The binder in this study covered a surface of helices and loops on protein-lysine N-methyltransferase ALC60_12581 from ants (Formicidae). That surface offered exposed aromatic rings, acidic side chains and stretches of backbone open to hydrogen bonding. All structures and effects on binding described here came from computer prediction, and none from experiment.

The target, possibly a single domain of the protein: MTERTGEELTSSELGTLEFWEYVYAQELDNFHDHGDVGEIWFGAANTRKVVRWIATKLDLNKESDKIIDVGCGNAMTLVELAREGFANLTGVDYSQKGIDLARIVLNDNNLPNVKIEICDILNNTLPHDFKVVHDKGTYDAISINPEDPMAKRQKYIENIYRILLPGGYFILTSCNWTKEELLKHFANR

The starting design, an 88-residue minibinder: MSLEERADEKLNELLEKIRELRHSDPELQDKLVLQANRAQSPSPNNPEKRRKRLEEFKALGDEIEDPEIREKHQEFVDVLEEYIEAVR

The binder met the target mainly through its first two helices and the loop that followed. Each candidate carried substitutions in the binder and was compared with the working design, the best found up to that point.

The first candidate was H23F+Q29Y. Binder H23 had only grazed target G6 and E8, and binder Q29 had grazed target N176. The bottom line was improved predicted binding, and this became the working design. F23 packed against target G6 and L9, while Y29 hydrogen-bonded to target N176 and the backbone of C175. The larger rings probably filled underused space, though their contributions could not be separated.

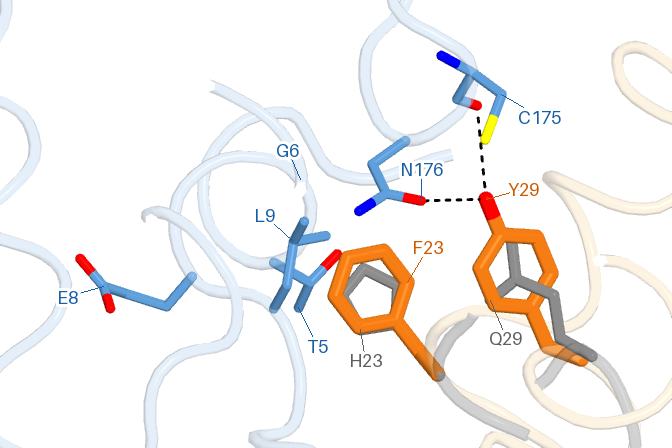
H23F+Q29Y near target G6, L9, C175 and N176, with old side chains gray, new ones orange and target residues blue. Here and below, any dashes link polar atoms that lie close in one sampled model; only those that persist from model to model count as bonds in the text.

In E20K+R38K, binder E20 had no stable contact, while R38 had formed a salt bridge with target E39. The complex was predicted to hold about as tightly as before, so the working design stayed. K20 made no steady contact either, and K38 lay against target E39 without the bridge, which suggested that this ion pair was dispensable.

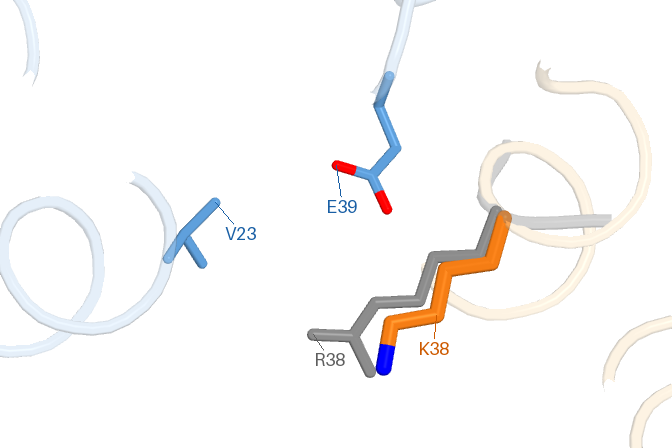
R38K beside target V23 and E39.

D30N+N37W altered the second helix. Binder D30 had hydrogen-bonded to target S12 and touched L14; N37 had rested on target W41 and bonded to the backbone of F42. The predicted effect was a large reduction in binding. Both hydrogen bonds vanished, and although W37 packed on target W41 and F42, binder L11 and L15 lost hold of that phenylalanine. The bulky indole may have crowded them out.

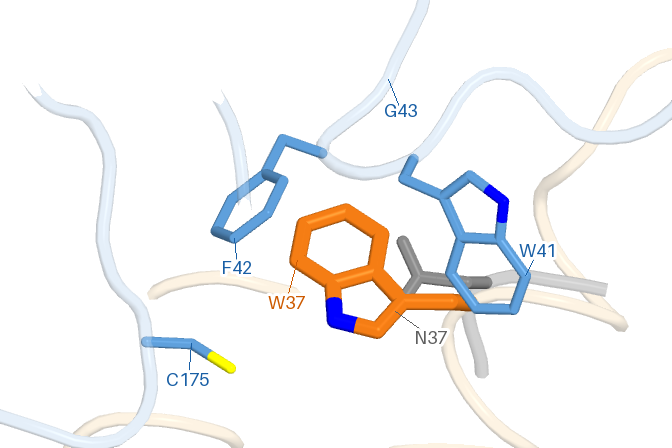
N37W among target W41, F42 and C175.

N12Y+K49I replaced binder N12, which bonded to the backbone of target F42, and binder K49, which paired with target D36. Prediction showed neither gain nor loss, and the pair was set aside. Y12 kept the backbone bond and added contacts with target F42 and N46, while I49 lost the salt bridge. The two effects may have cancelled.

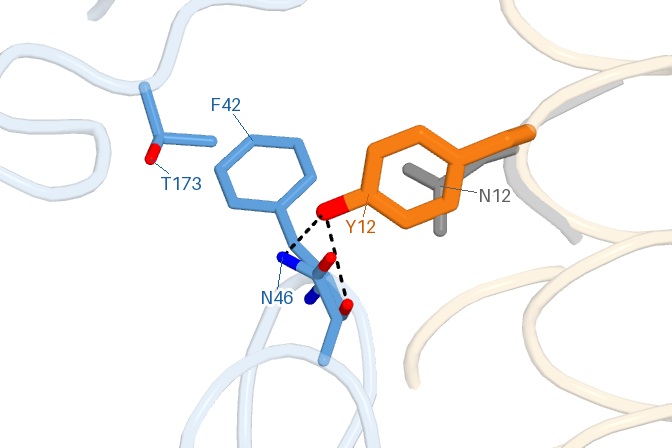
N12Y near target F42 and N46.

In L11M+N46L, binder L11 had leaned on target F42 and binder N46 on target H34. On balance, predicted binding was unaffected, and nothing was carried forward. M11 still met target F42, and L46 spread across target N30, H34 and D36. A nonpolar side chain probably gains little from touching such polar neighbours.

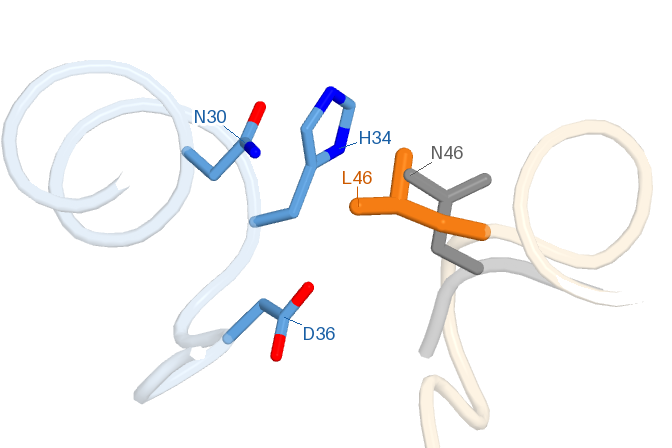
N46L against target N30, H34 and D36.

L11F+R19N+F23L changed the first helix. Binder L11 had touched target F42, and F23 target G6 and L9; R19 had bonded to the backbone of target C175 and lain along W177 and T178. The modelled complex bound far less tightly. F11 kept its partner, but N19 made only glancing contact and L23 nothing steady. The shorter side chains at 19 and 23 probably could not span the gap.

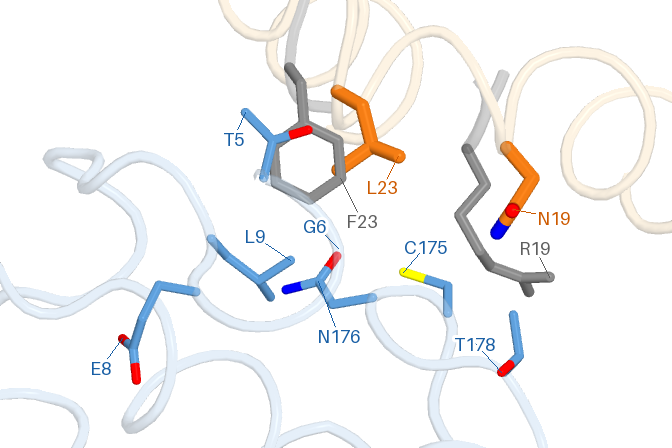
R19N+F23L near target G6, L9, C175 and T178.

Next came D8S+L34N. Binder D8 had hydrogen-bonded to the backbone of target A44, A45 and N46, and L34 had nestled against target L14, F19 and W41. These substitutions cut predicted binding sharply. S8 and N34 merely brushed the target. A carboxylate suits the exposed NH groups at the start of a helix, as leucine suits a hydrophobic patch, so either loss could have been costly.

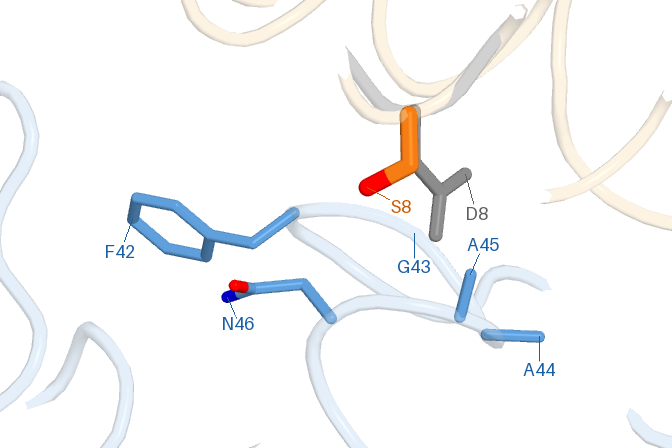
D8S beside target A44, A45 and N46.

In V33N+S43L+N46S, binder V33 had packed on target C175, S43 had hydrogen-bonded to target D36, and binder N46 had touched target H34. This was one to drop, with much weaker predicted binding. All these contacts faded, as did the bridge from binder K49 to target D36. A polar amide probably suited the cysteine less than valine did, but the loop substitutions may have mattered as much.

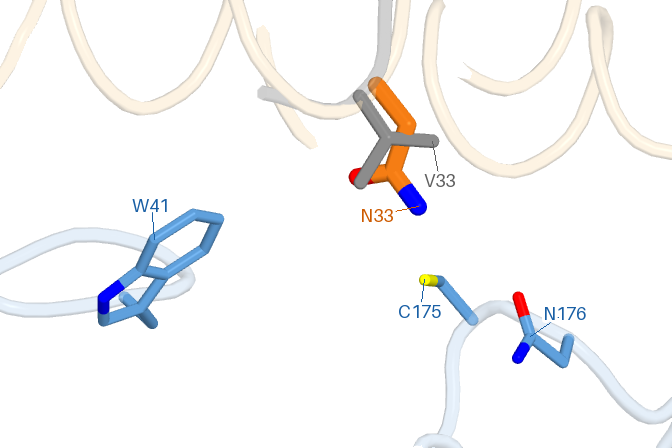
V33N near target W41, C175 and N176.

D8G+F23I returned to binder D8, on the target backbone at A44 to N46, and binder F23, on target G6 and L9. The result was poorer predicted binding. G8 had no side chain to accept hydrogen bonds, and I23, like leucine earlier, found no steady partner. Both losses were plausible causes.

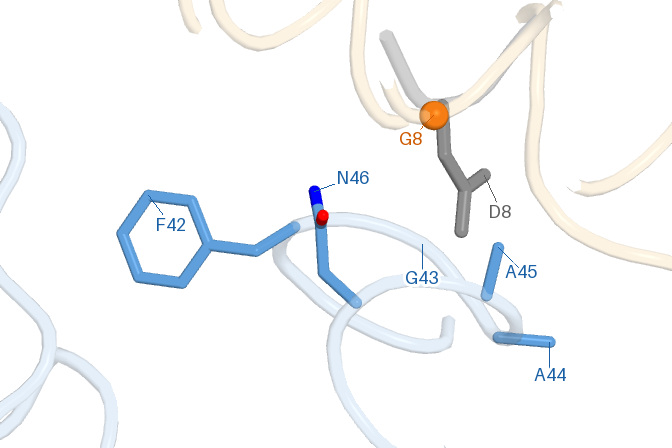
D8G beside target A44, A45 and N46.

R22M+R38K+Q40Y included binder R22, which had touched target L9, bonded to the backbone of N176 and formed a salt bridge with E181. Binder R38 had paired with target E39, and Q40 had skimmed target G43. The complex was predicted to be far weaker. M22 packed on target L9 and N176 but lost arginine's polar links, K38 drew back from target E39, and Y40 settled on target G43. Since R38K had been tolerated earlier, suspicion fell mostly on position 22, without clearing Y40.

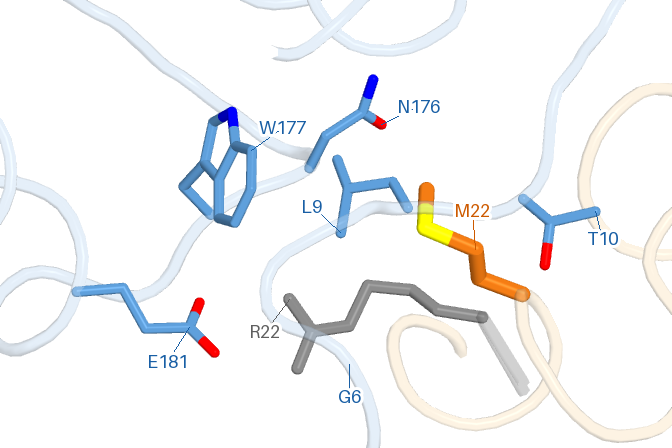
R22M among target L9, N176 and E181.

In R6E+P42V+K49R, binder R6 and P42 had no steady contacts in the working design, while binder K49 had paired with target D36. The substitutions improved predicted binding, and this became the working design. E6 and V42 stayed clear of the target, but R49 formed a salt bridge with target E27 and a hydrogen bond with N30. Binder P44 and N45 took up contacts with target D36. Arginine's longer reach was a likely cause, although removing the proline may also have reshaped the loop.

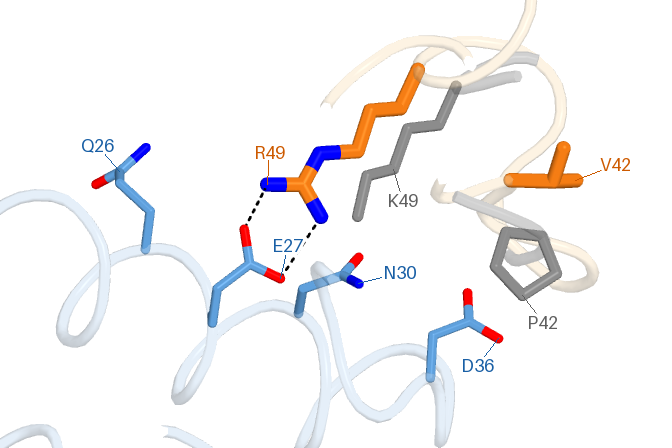
K49R+P42V near target E27, N30 and D36.

D8L+S43V replaced binder D8, still bonded to the target backbone at A44 to N46, and binder S43, now barely reaching target D36. With far worse predicted binding, the variant was dropped. L8 packed on target A45 and N46 without hydrogen bonds, V43 made no stable contact, and binder N12 lost its bond to target F42. Packing apparently could not stand in for the carboxylate.

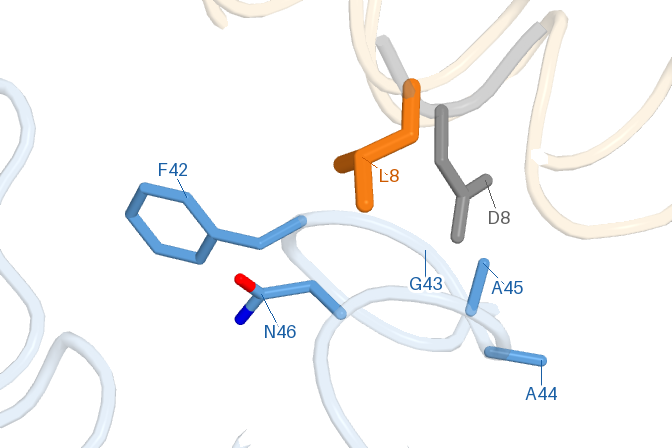
D8L against target A45 and N46.

In Y29F+Q40A, binder Y29 had hydrogen-bonded to target C175 and N176, and Q40 had only skimmed target G43. The upshot was better predicted binding, making this the working design. F29 packed against target N176, as binder R22 now did too, while A40 had no steady contact. Tyrosine's hydrogen bonds were evidently unnecessary. The ring may have been what counted, or helix-favoring alanine may have steadied the binder.

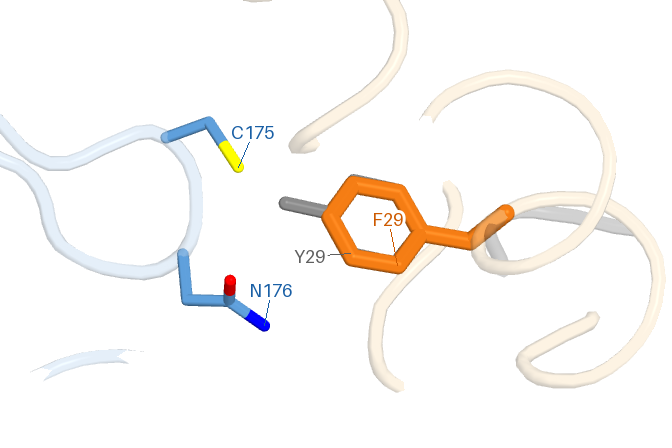
Y29F beside target C175 and N176.

S43L+R49K changed binder S43, at the fringe of target D36, and binder R49, which paired with target E27 and lay on N30. The modelled complex bound less tightly. L43 packed on target D36, but binder P44 and N45 lost their packing there, and K49 missed target E27. This supported a role for arginine at 49, though the leucine may have disturbed the loop.

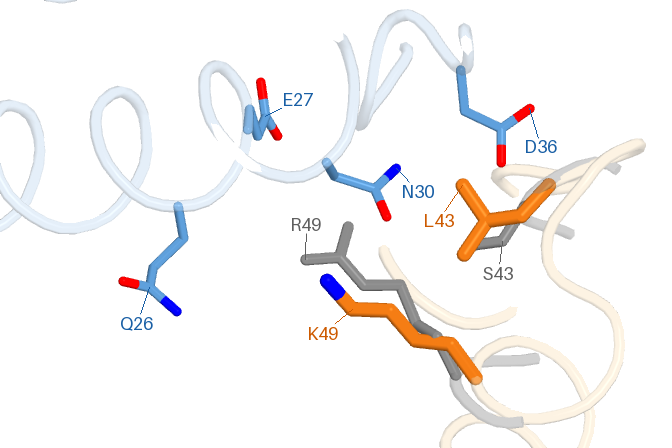
R49K+S43L near target E27, N30 and D36.

In P44Y+F76M, binder P44 had rested on target D36, and F76, in the fourth helix, had no steady target contact. The pair did essentially nothing to predicted binding and was not kept. Y44 hardly reached target D36 and M76 stayed off the interface. A regained hydrogen bond from binder S43 to target D36 may have compensated.

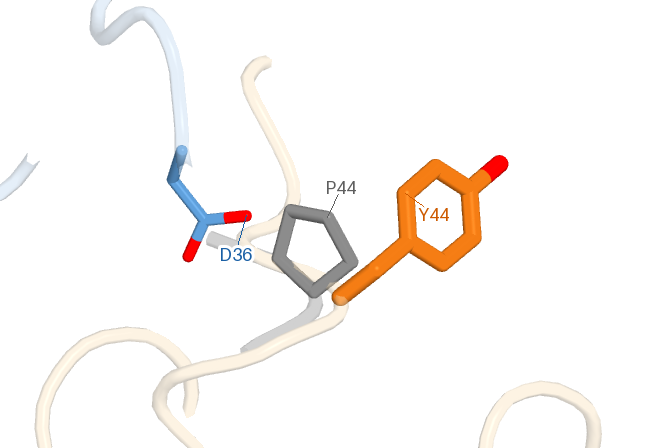
P44Y beside target D36.

R22K+R38A replaced binder R22, bound to target N176 and E181, and binder R38, paired with target E39. This variant was discarded, its predicted binding being much weaker. K22 kept both the backbone bond and the salt bridge, while A38 nearly lost touch with target E39 and binder N45 lost its bonds to target H34. The contacts at 22 explained little here; shortening position 38 may have loosened the nearby loop.

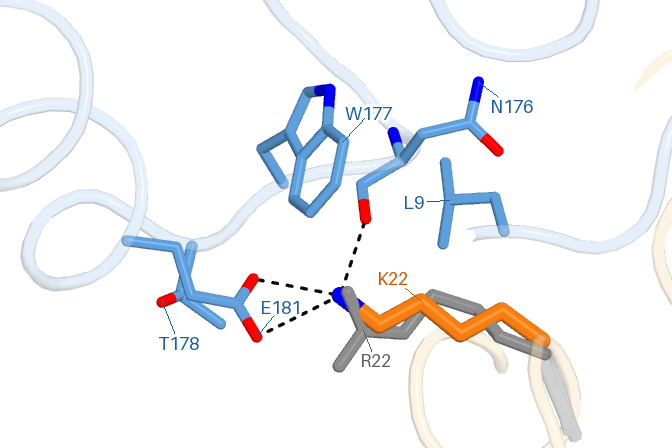
R22K near target L9, N176 and E181.

R22L+F29L changed two binder residues that packed on target N176, with R22 also bridging to target E181. The bottom line was far poorer predicted binding. No reliable bound arrangement emerged, so new contacts could not be read. Losing charge and ring together may have undone this side of the interface.

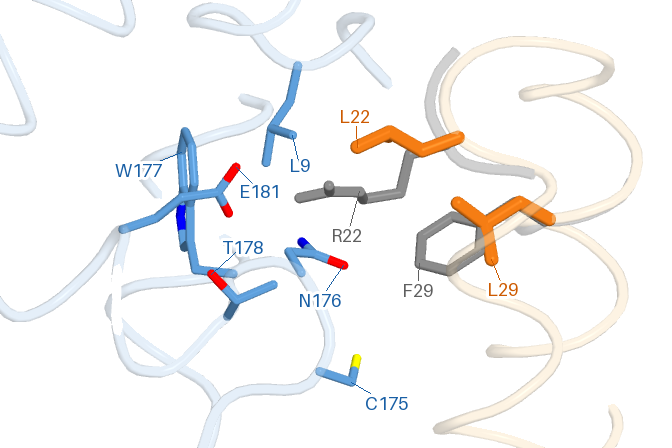
R22L+F29L with target C175, N176 and E181.

In E5R+R22N, binder E5 had lightly touched target A45 and K49, and R22 had held target N176 and E181. The complex was predicted to bind far less tightly. R5 remained peripheral, and N22 hydrogen-bonded to target N176 but had no salt bridge to E181. The short, neutral amide was the likelier cause, though the charge reversal at 5 could have contributed.

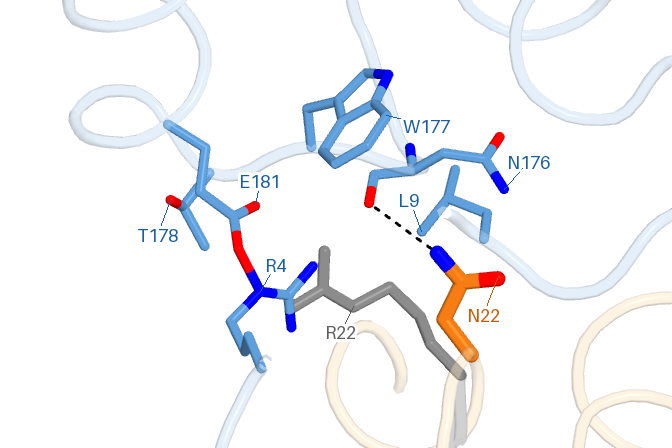
R22N near target N176 and E181.

The best design overall came from Y29F+Q40A. It differed from the start by R6E+H23F+Q29F+Q40A+P42V+K49R, had a confidently modelled interface, and was predicted to bind far better.

Its sequence: MSLEEEADEKLNELLEKIRELRFSDPELFDKLVLQANRAASVSPNNPERRRKRLEEFKALGDEIEDPEIREKHQEFVDVLEEYIEAVR

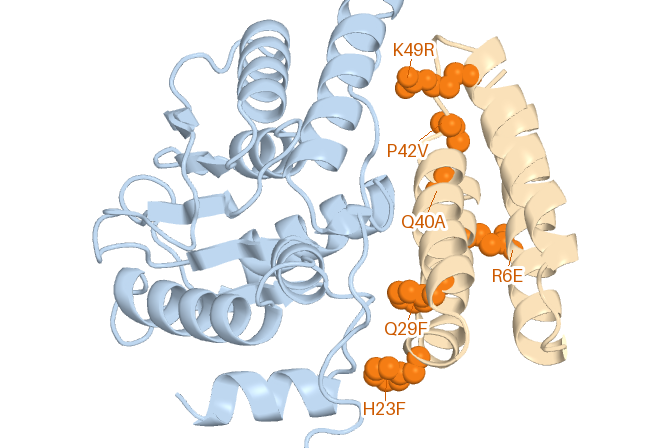
The final complex, with the target pale blue, the binder pale orange and side chains that differ from the start as orange spheres.

Because substitutions always came in groups, lessons about single positions remained inferences. The predictions favored aspartate at binder position 8, facing the target backbone at A44 to N46, and arginine at 19 and 22, along target C175 to E181. They also favored arginine at 49, reaching target E27 and N30, and phenylalanine at 23 and 29, against target L9 and N176.

In the middle of the interface, the favored designs kept nonpolar binder L11, L15, V33 and L34 against target L14, F19, W41, F42 and C175, with binder D30 and N37 supplying hydrogen bonds. Positions 12 and 44 tolerated tyrosine without predicted gain. The changes to avoid, on these predictions, were removing the carboxylate at 8, replacing the arginine at 19 or 22, shrinking the rings at 23 or 29, making 33 or 34 polar, and adding bulk at 37 or a hydrophobic side chain at 43.